Engineer: The target is an arsenate reductase-like protein: MGVISTNKREIKLFYNAETSVGMQTLAYLKASKKKILDVDLSKTKVTGTQWTELAKRLEKPIKELINIEHPDFMKEYGKTHDLHGDEDWLKVLVNNPKVVTQPILVNGDKVIQIDTPSRVMSFLEEEEDQN

The starting binder is a nanobody: QVQLVESGGGLVQAGGSLRLSCAASGSISDLEHVGWYRQAPGKQRELVAVIDNLGLTAYADSVEGRSTISSDNAKNTVYLQLSSLKPEDTAVYYCNAVRRQRDPNAPSESYWGQGTQVTVSS

Backbone model:
């Protein structure tokens, strides 16, 4: 059972190094001087169990973690994709994690998507204050 | 549409300095992050530095202490000052801008310039 840890202050970032948002997010996180476990989705696959847990903790369906306009997605599935249900969408991420919509940050119990790279600095400070 | 034009590249001796410029035009009011990347032949493109619309910066380890990113909002231009240049800094340098994300389920919109060559001789 691939469970994402909830009781450690180790920060995990799932990101695609081929994207500007991913690399910028990583750069800002490193500037925070905290321990970062960075998972480069362009080189590392994530299990279906891990994706399912990330989606559950984000309170989003698997489908909403996928960038259907990504060149790799369009190449494999096209505009008229025939994907149905969570199992099909999960296979997309398992087979090609690069098509994820945004970086995903895990800090203890909290999992968020990163839409604003520089704002991770403020997020980490707020989490420390609220314990 | 966003257009990014890099300039300031060229040939420089090791130990020297260059200032690269990235001039932005078009629908630029909601660009939130501007970054400099570089790509040497046969290597992956790598981030060098990034600045946001509030002036917060971050740098890659490979250039920390030898580079400064800054912005001049009146000129819609972001600068990358490189100093203490080494032959391994030789690459095409690209400017990248990222638009403010409004819909967390949509892909981020980003734009690239055509690049400017920096060559550092030993």
């Amino acid at each position: 059972m691939g469970v994402i840890s909830t009781n450690k202050r180790e920060i995990k970032l799932f990101y695609n190094a081929e994207t500007s948002v991913g690399m910028q997010t990583l750069a800002y996180l490193k500037a925070s001087k905290k321990k970062i476990l960075d998972v480069d989705l362009s080189k590392t696959k994530v299990t279906g169990t891990q994706w399912t847990e990330l989606a559950k903790r984000l309170e989003k369906p698997i489908k909403e973690l996928i960038n259907i306009e990504h060149p790799d997605f369009m190449k494999e599935y096209g505009k008229t994709h025939d994907l149905h249900g969570d199992e099909d969408w999960l296979k997309v991420l398992v087979n090609n994690p690069k098509v994820v919509t945004q970086p995903i940050l895990v800090n203890g119990d909290k999992v968020i998507q990163i839409d604003t790279p520089s704002r991770v600095m403020s997020f980490l400070e707020e989490e420390e204050d609220q314990n | 549409q966003v257009q990014l034009v890099e300039s300031g590249g060229g040939l420089v001796q090791a130990g020297g300095s260059l200032r690269l410029s990235c001039a932005a035009s078009g629908s630029i009011s909601d660009l939130e992050h501007v970054g400099w990347y570089r790509q040497a032949p046969g290597k992956q493109r790598e981030l060098v530095a990034v600045i946001d619309n509030l002036g917060l910066t971050a740098y890659a380890d490979s250039v920390e202490g030898r580079s400064t990113i800054s912005s001049d909002n009146a000129k819609n231009t972001v600068y990358l000052q490189l100093s203490s240049l080494k032959p391994e800094d030789t690459a095409v340098y690209y400017c990248n801008a990222v638009r403010r994300q409004r819909d967390p389920n949509a892909p981020s919109e980003s734009y690239w310039g055509q690049g400017t060559q920096v060559t550092v001789s030993s």

Where do they meet?

Analyst: Numbering is sequential along each chain, not by an antibody scheme. The binder's framework and CDR2 lie against a target helix bearing Ser20, Met23, Gln24 and Tyr28. CDR1 meets the target around Pro117 and Ser118, while CDR3 reaches target loops at Asn67, Gln102 and Asp115. All structures and effects on binding here are computed, not measured.

Engineer: Would Arg100→Val, Gln101→Leu and Ala106→Pro in CDR3 be expected to raise or lower binding?

Analyst: Raise it, the prediction says, so this becomes the working design. Val100 packs against target Asp115, where arginine had no stable contact, while Leu101 gives up glutamine's contact with that aspartate. Pro106 only grazes the target but may stiffen the loop. No single change can take the credit.

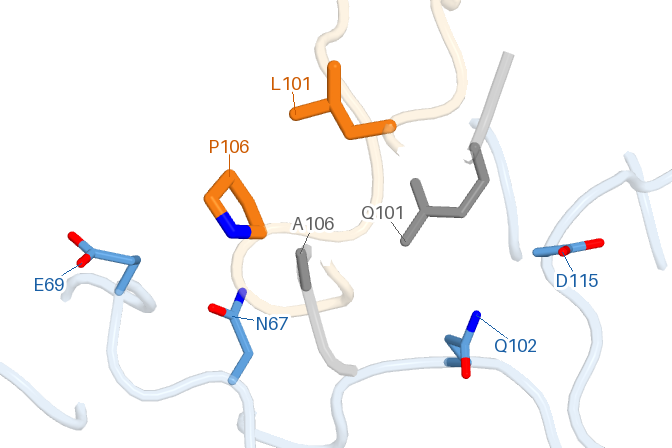
Gln101→Leu and Ala106→Pro near target Asn67, Glu69, Gln102 and Asp115, with old side chains gray, new ones orange and target residues blue. Only one of the repeated predictions is pictured each time, with dashes for its possible hydrogen bonds; a bond that most other predictions lack is treated as absent in the text.

Engineer: Does His33→Ser in CDR1, with Pro107→Ile in CDR3, improve on that?

Analyst: No, predicted binding declines. His33 rests against target Tyr28, Thr116 and Pro117 and hydrogen-bonds to Ser118; serine trades all this for a hydrogen bond to target Gln24. Ile107 loses proline's contact with target Asn67. Either loss could matter.

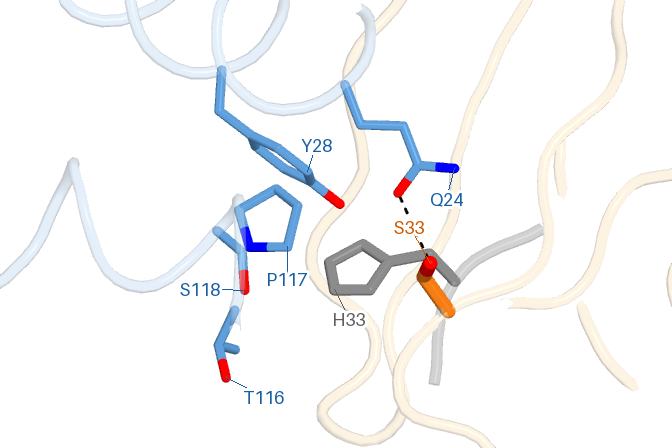
His33→Ser among target Gln24, Tyr28, Thr116, Pro117 and Ser118.

Engineer: Is the binder worse after His33→Phe and Ser108→Tyr?

Analyst: No, it is predicted to bind about the same, and neither change is kept. Phenylalanine preserves ring packing but cannot make histidine's hydrogen bonds. Tyr108, in CDR3, adds packing against target Val21, Gln102 and Asp115 and bonds to the Ile114 backbone. Gains and losses may cancel.

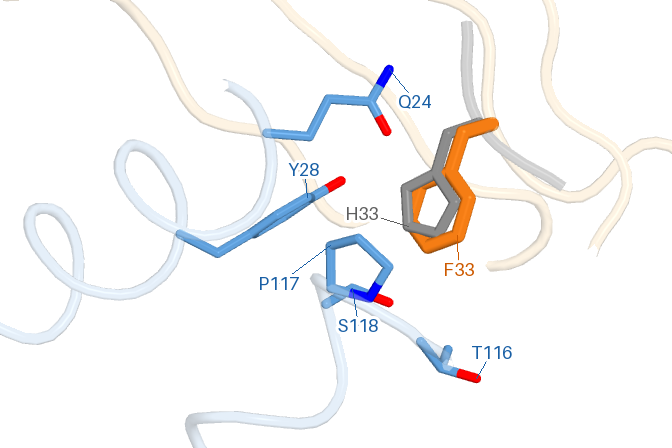
His33→Phe beside target Gln24, Tyr28, Pro117 and Ser118.

Engineer: Should Asn105→Ser with Pro107→Glu in CDR3 be avoided?

Analyst: Yes, modelled binding drops. Asn105's hydrogen bond to the target's Ile66 backbone gives way to one from serine to target Glu69. Glu107 loses proline's packing against target Asn67, and removing the ring may also loosen the loop.

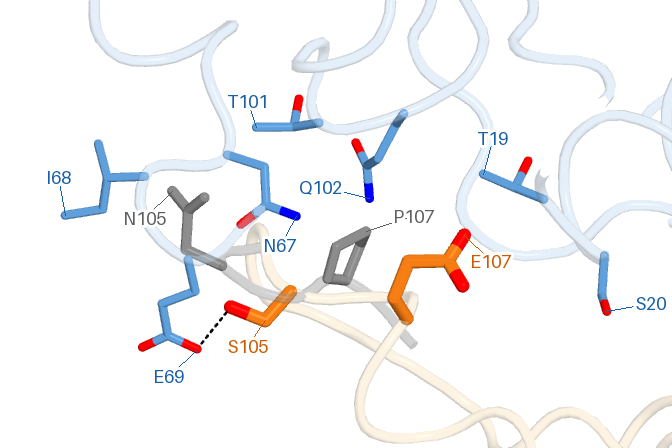
Asn105→Ser and Pro107→Glu with target Ser20, Asn67, Glu69 and Gln102.

Engineer: Are Glu32→Ser in CDR1 and Thr57→Phe in CDR2 harmful or helpful?

Analyst: Neither, by prediction, so the working design stands. Glu32 only brushes target Thr116 here, leaving serine little to lose. Position 57 stays at the fringe of target Tyr28 even with an aromatic ring.

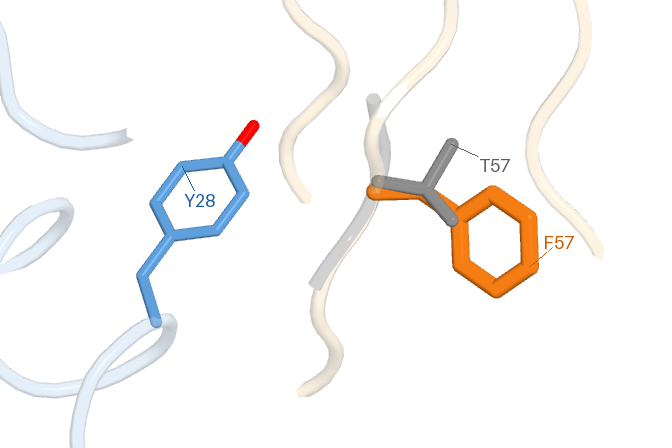
Thr57→Phe near target Tyr28.

Engineer: Is Val98→Met in CDR3 predicted to strengthen or weaken binding?

Analyst: It is predicted to strengthen it, and it is kept. Valine scarcely reaches the target, whereas the longer, flexible methionine settles against target Ser20, Val21 and Pro117. This change comes alone, so the gain is its own, probably from filling a partly hydrophobic gap.

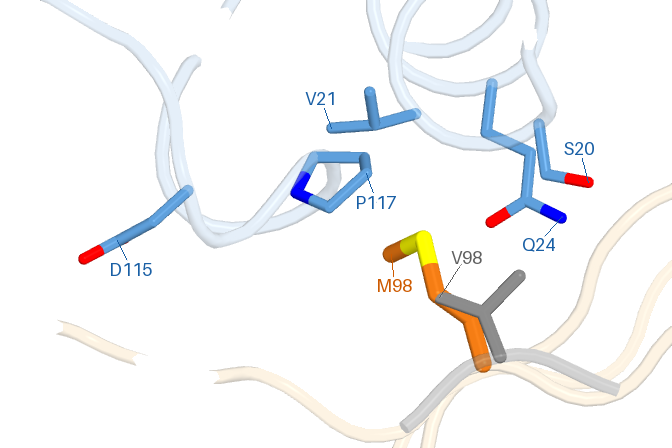
Val98→Met among target Ser20, Val21, Gln24 and Pro117.

Engineer: Would His33→Ser, now with Ser108→Thr, raise or lower expected binding?

Analyst: Raise it, most likely, and both carry forward. Ser33 again exchanges histidine's contacts for a hydrogen bond to target Gln24, while Thr108, with its extra methyl, packs against target Val21. Losing histidine is therefore not always costly. The reversal could reflect the different companion change or the presence of Met98.

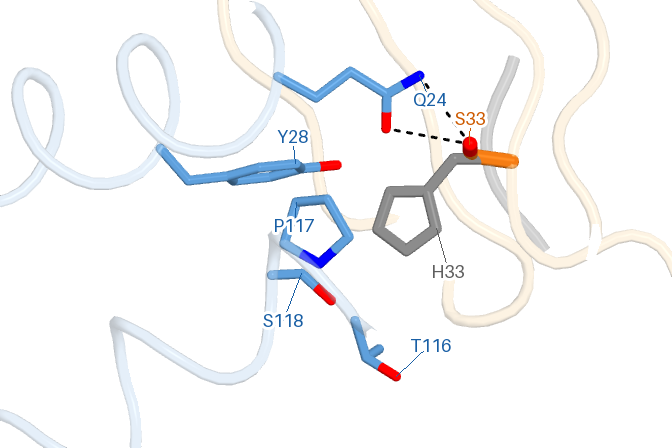
His33→Ser with target Gln24, Tyr28, Pro117 and Ser118.

Engineer: Does the variant with Asn105→Ile and Ser110→Tyr in CDR3 improve binding?

Analyst: No, computed binding declines. Isoleucine's side chain cannot hydrogen-bond to the target's Ile66 backbone, and binder Val100 and Pro107 lose packing too. Tyr110 gains contact with target Ser20, apparently too little to compensate.

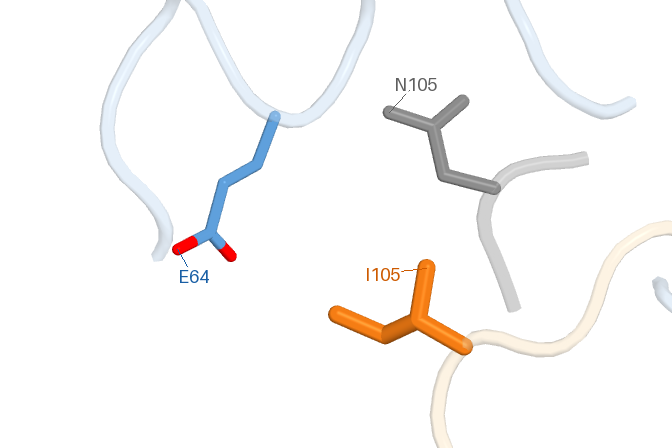
Asn105→Ile near target Glu64, with the old binder laid onto the new pose.

Engineer: Is the binder worse after Pro104→Gly and Thr108→Ser in CDR3?

Analyst: No, predicted binding is about level, and the working design stays. Pro104 only skims target Thr101, so glycine forfeits little. Ser108 draws back from target Val21, suggesting that threonine's packing there is not decisive.

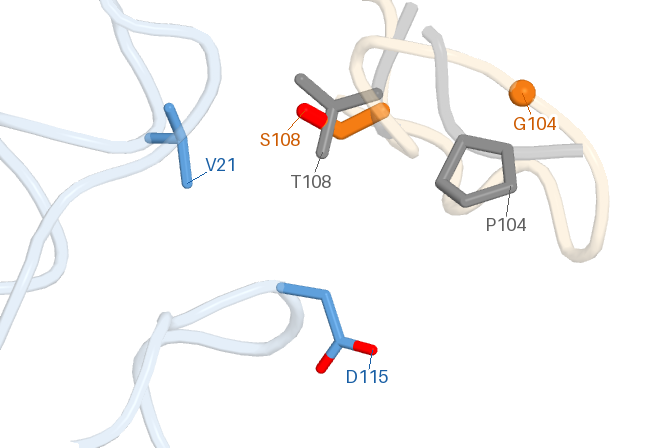
Thr108→Ser and Pro104→Gly with target Val21 and Asp115.

Engineer: Should Val50→Tyr in CDR2, with Ser110→Leu, be avoided?

Analyst: Yes, predicted binding falls sharply. The variant cannot be placed reliably on the target, so its contacts are unknown. Val50 sits against target Gln24 and Tyr28, where tyrosine may be too bulky, though a contribution from Leu110 cannot be excluded.

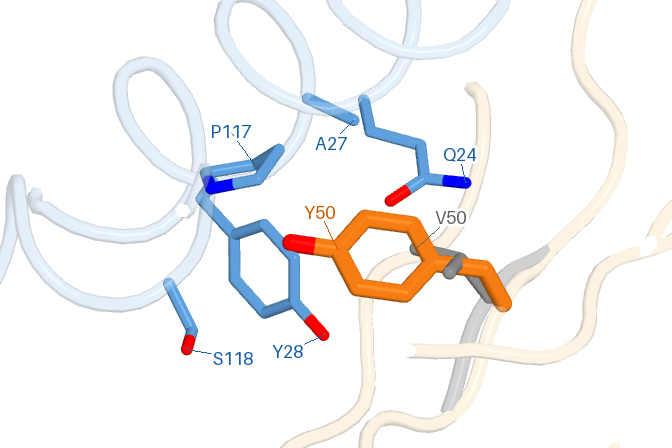
Val50→Tyr near target Gln24, Ala27 and Tyr28, with the variant laid onto the earlier design's pose.

Engineer: Are Leu56→Lys in CDR2 and Pro104→Glu harmful or helpful?

Analyst: Helpful, according to the prediction, and both join the working design. Lys56 retains the backbone hydrogen bond to target Tyr28, and its long side chain lies against target Ser118. Glu104 finds no lasting partner. The visible gain is at 56, but the pair's effects are not separated.

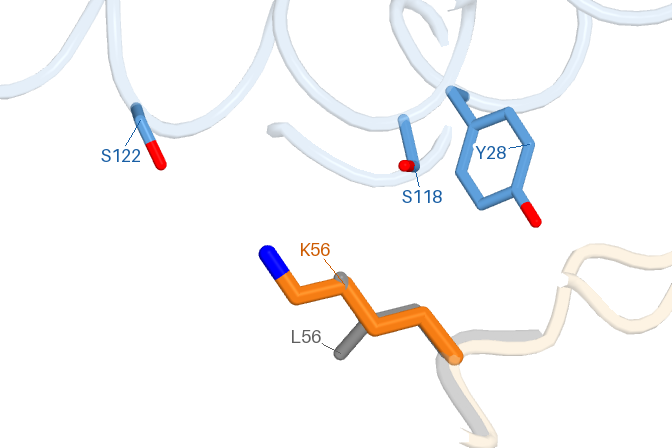
Leu56→Lys beside target Tyr28, Ser118 and Ser122.

Engineer: Are Met98→Ser and Pro106→Ser predicted to strengthen or weaken binding?

Analyst: They are predicted to weaken it greatly. Serine is too short to replace methionine against target Val21 and Pro117. Pro106 by now rests on target Asn67, and that contact goes too, along with binder Asn105's hydrogen bonds to target Ile66 and Thr101. The proline may hold its neighbour in position.

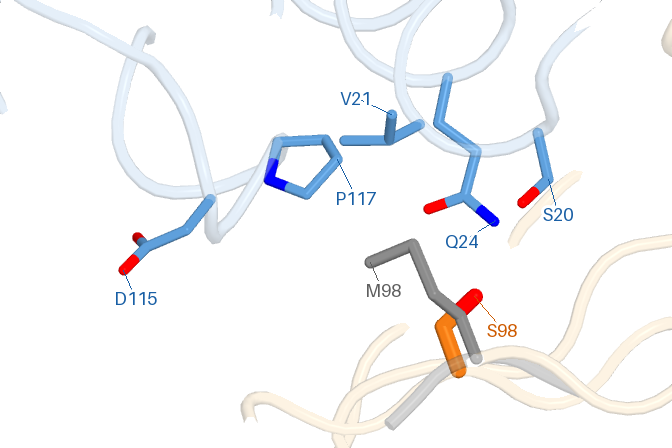
Met98→Ser among target Ser20, Val21, Gln24 and Pro117.

Engineer: Would Ala58→Met in CDR2, with Pro106→Phe, raise or lower binding?

Analyst: It is expected to lower it. Met58 touches the same target residues as alanine, Ala27 and Tyr28, while binder Val50 and Lys56 lose their contacts with that tyrosine, perhaps through crowding. Phe106 shifts from target Asn67 to Ile68 and Glu69, and binder Glu104 ends up near the like-charged target Glu64.

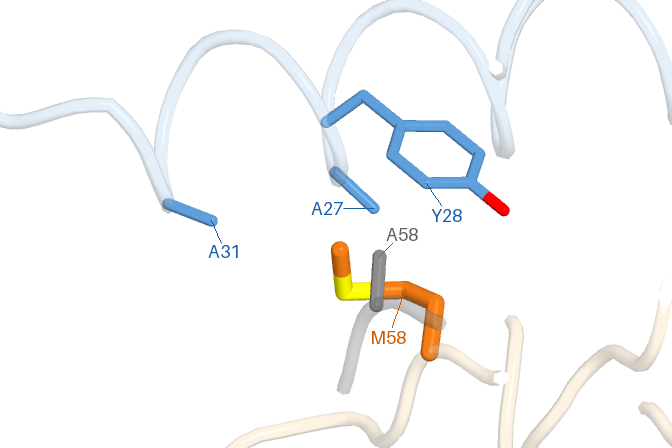
Ala58→Met beside target Ala27, Tyr28 and Ala31.

Engineer: Do Lys56→Trp, Thr57→Tyr and Pro106→Asn improve binding?

Analyst: No, modelled binding declines steeply. Trp56 adds packing against target Tyr28, and Tyr57 remains peripheral. Asn106, however, hardly reaches target Asn67, and binder Asn105 again loses its hydrogen bonds. That points to the missing proline without proving it responsible.

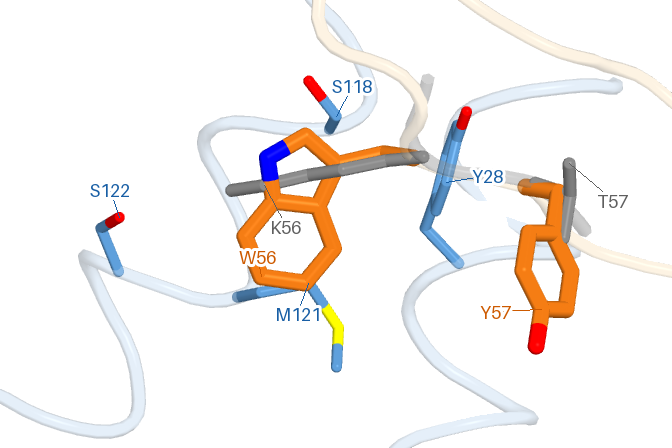
Lys56→Trp and Thr57→Tyr near target Tyr28, Ser118, Met121 and Ser122.

Engineer: Is the binder worse after Glu32→His and Pro107→Glu?

Analyst: Yes, it is predicted to bind far worse. His32 keeps the contact that glutamate now makes with target Thr116. Glu107 loses proline's packing against target Gln102 and Asp115, and binder Asn105 and Pro106 also shed contacts. A looser loop, or an acid near that aspartate, could be the cause.

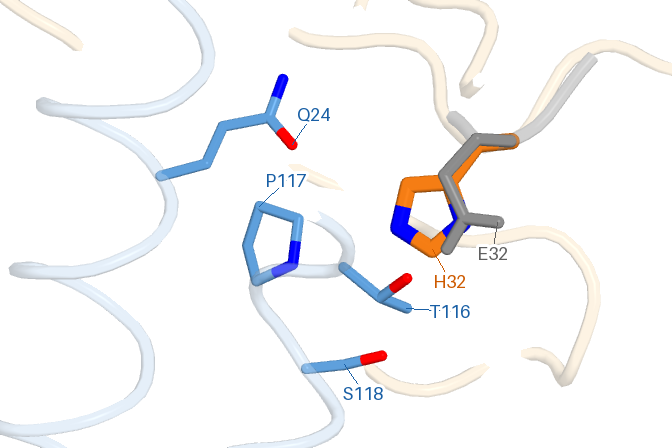
Glu32→His with target Gln24, Thr116, Pro117 and Ser118.

Engineer: Should Ser33→Ile with Thr108→Lys be avoided?

Analyst: Yes, computed binding drops a long way. Ile33 presses against target Gln24 and Pro117 but lacks serine's hydrogen bond, possibly leaving the glutamine less well satisfied. Lys108 contacts target Val21 instead of Asp115, threonine's current partner, and forms no salt bridge to offset its charge.

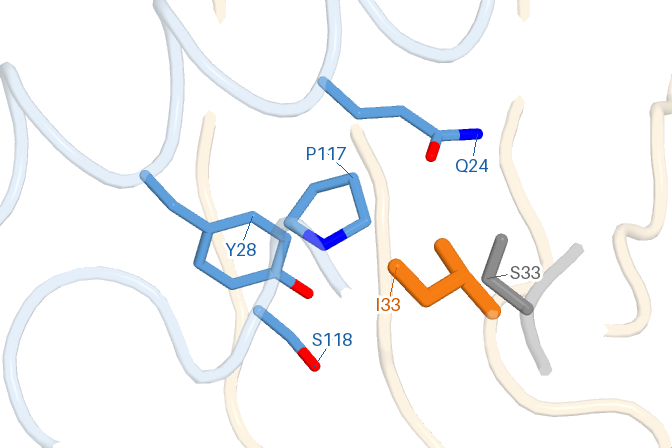
Ser33→Ile among target Gln24, Tyr28, Pro117 and Ser118.

Engineer: Which design comes out best overall?

Analyst: The one carrying His33→Ser, Leu56→Lys, Val98→Met, Arg100→Val, Gln101→Leu, Pro104→Glu, Ala106→Pro and Ser108→Thr. It is predicted to bind far better than the start, with a confidently modelled interface. Its sequence is: QVQLVESGGGLVQAGGSLRLSCAASGSISDLESVGWYRQAPGKQRELVAVIDNLGKTAYADSVEGRSTISSDNAKNTVYLQLSSLKPEDTAVYYCNAMRVLRDENPPTESYWGQGTQVTVSS

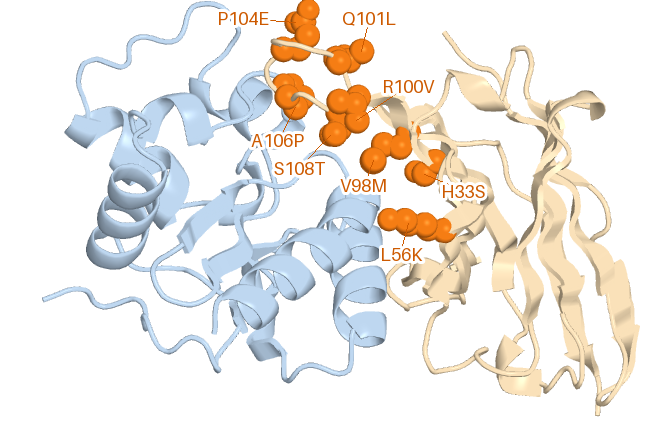
The whole final complex, with the target pale blue, the binder pale orange and side chains that differ from the start as orange spheres.

Engineer: What does this target want from a binder?

Analyst: Most clearly, the predictions favor a long hydrophobic side chain at binder position 98, reaching target Val21 and Pro117. Along the target helix, binder Tyr37, Leu47, Val50 and Ala58 supply packing, and variants enlarging 50 or 58 fare worse. The favored design also has a small hydrogen-bonding residue at 33 for target Gln24, lysine at 56 against target Ser118, and compact Val100 and Thr108 beside target Asp115.

Against the target's loops, the predictions favor hydrogen-bonding Asn105 followed by rigid Pro106 and Pro107 in the binder. Every variant replacing any of these does worse, although always alongside other changes. They argue against disturbing that stretch, or adding bulk merely for contact: aromatics at 57, 108 and 110 appear only in variants with no predicted gain.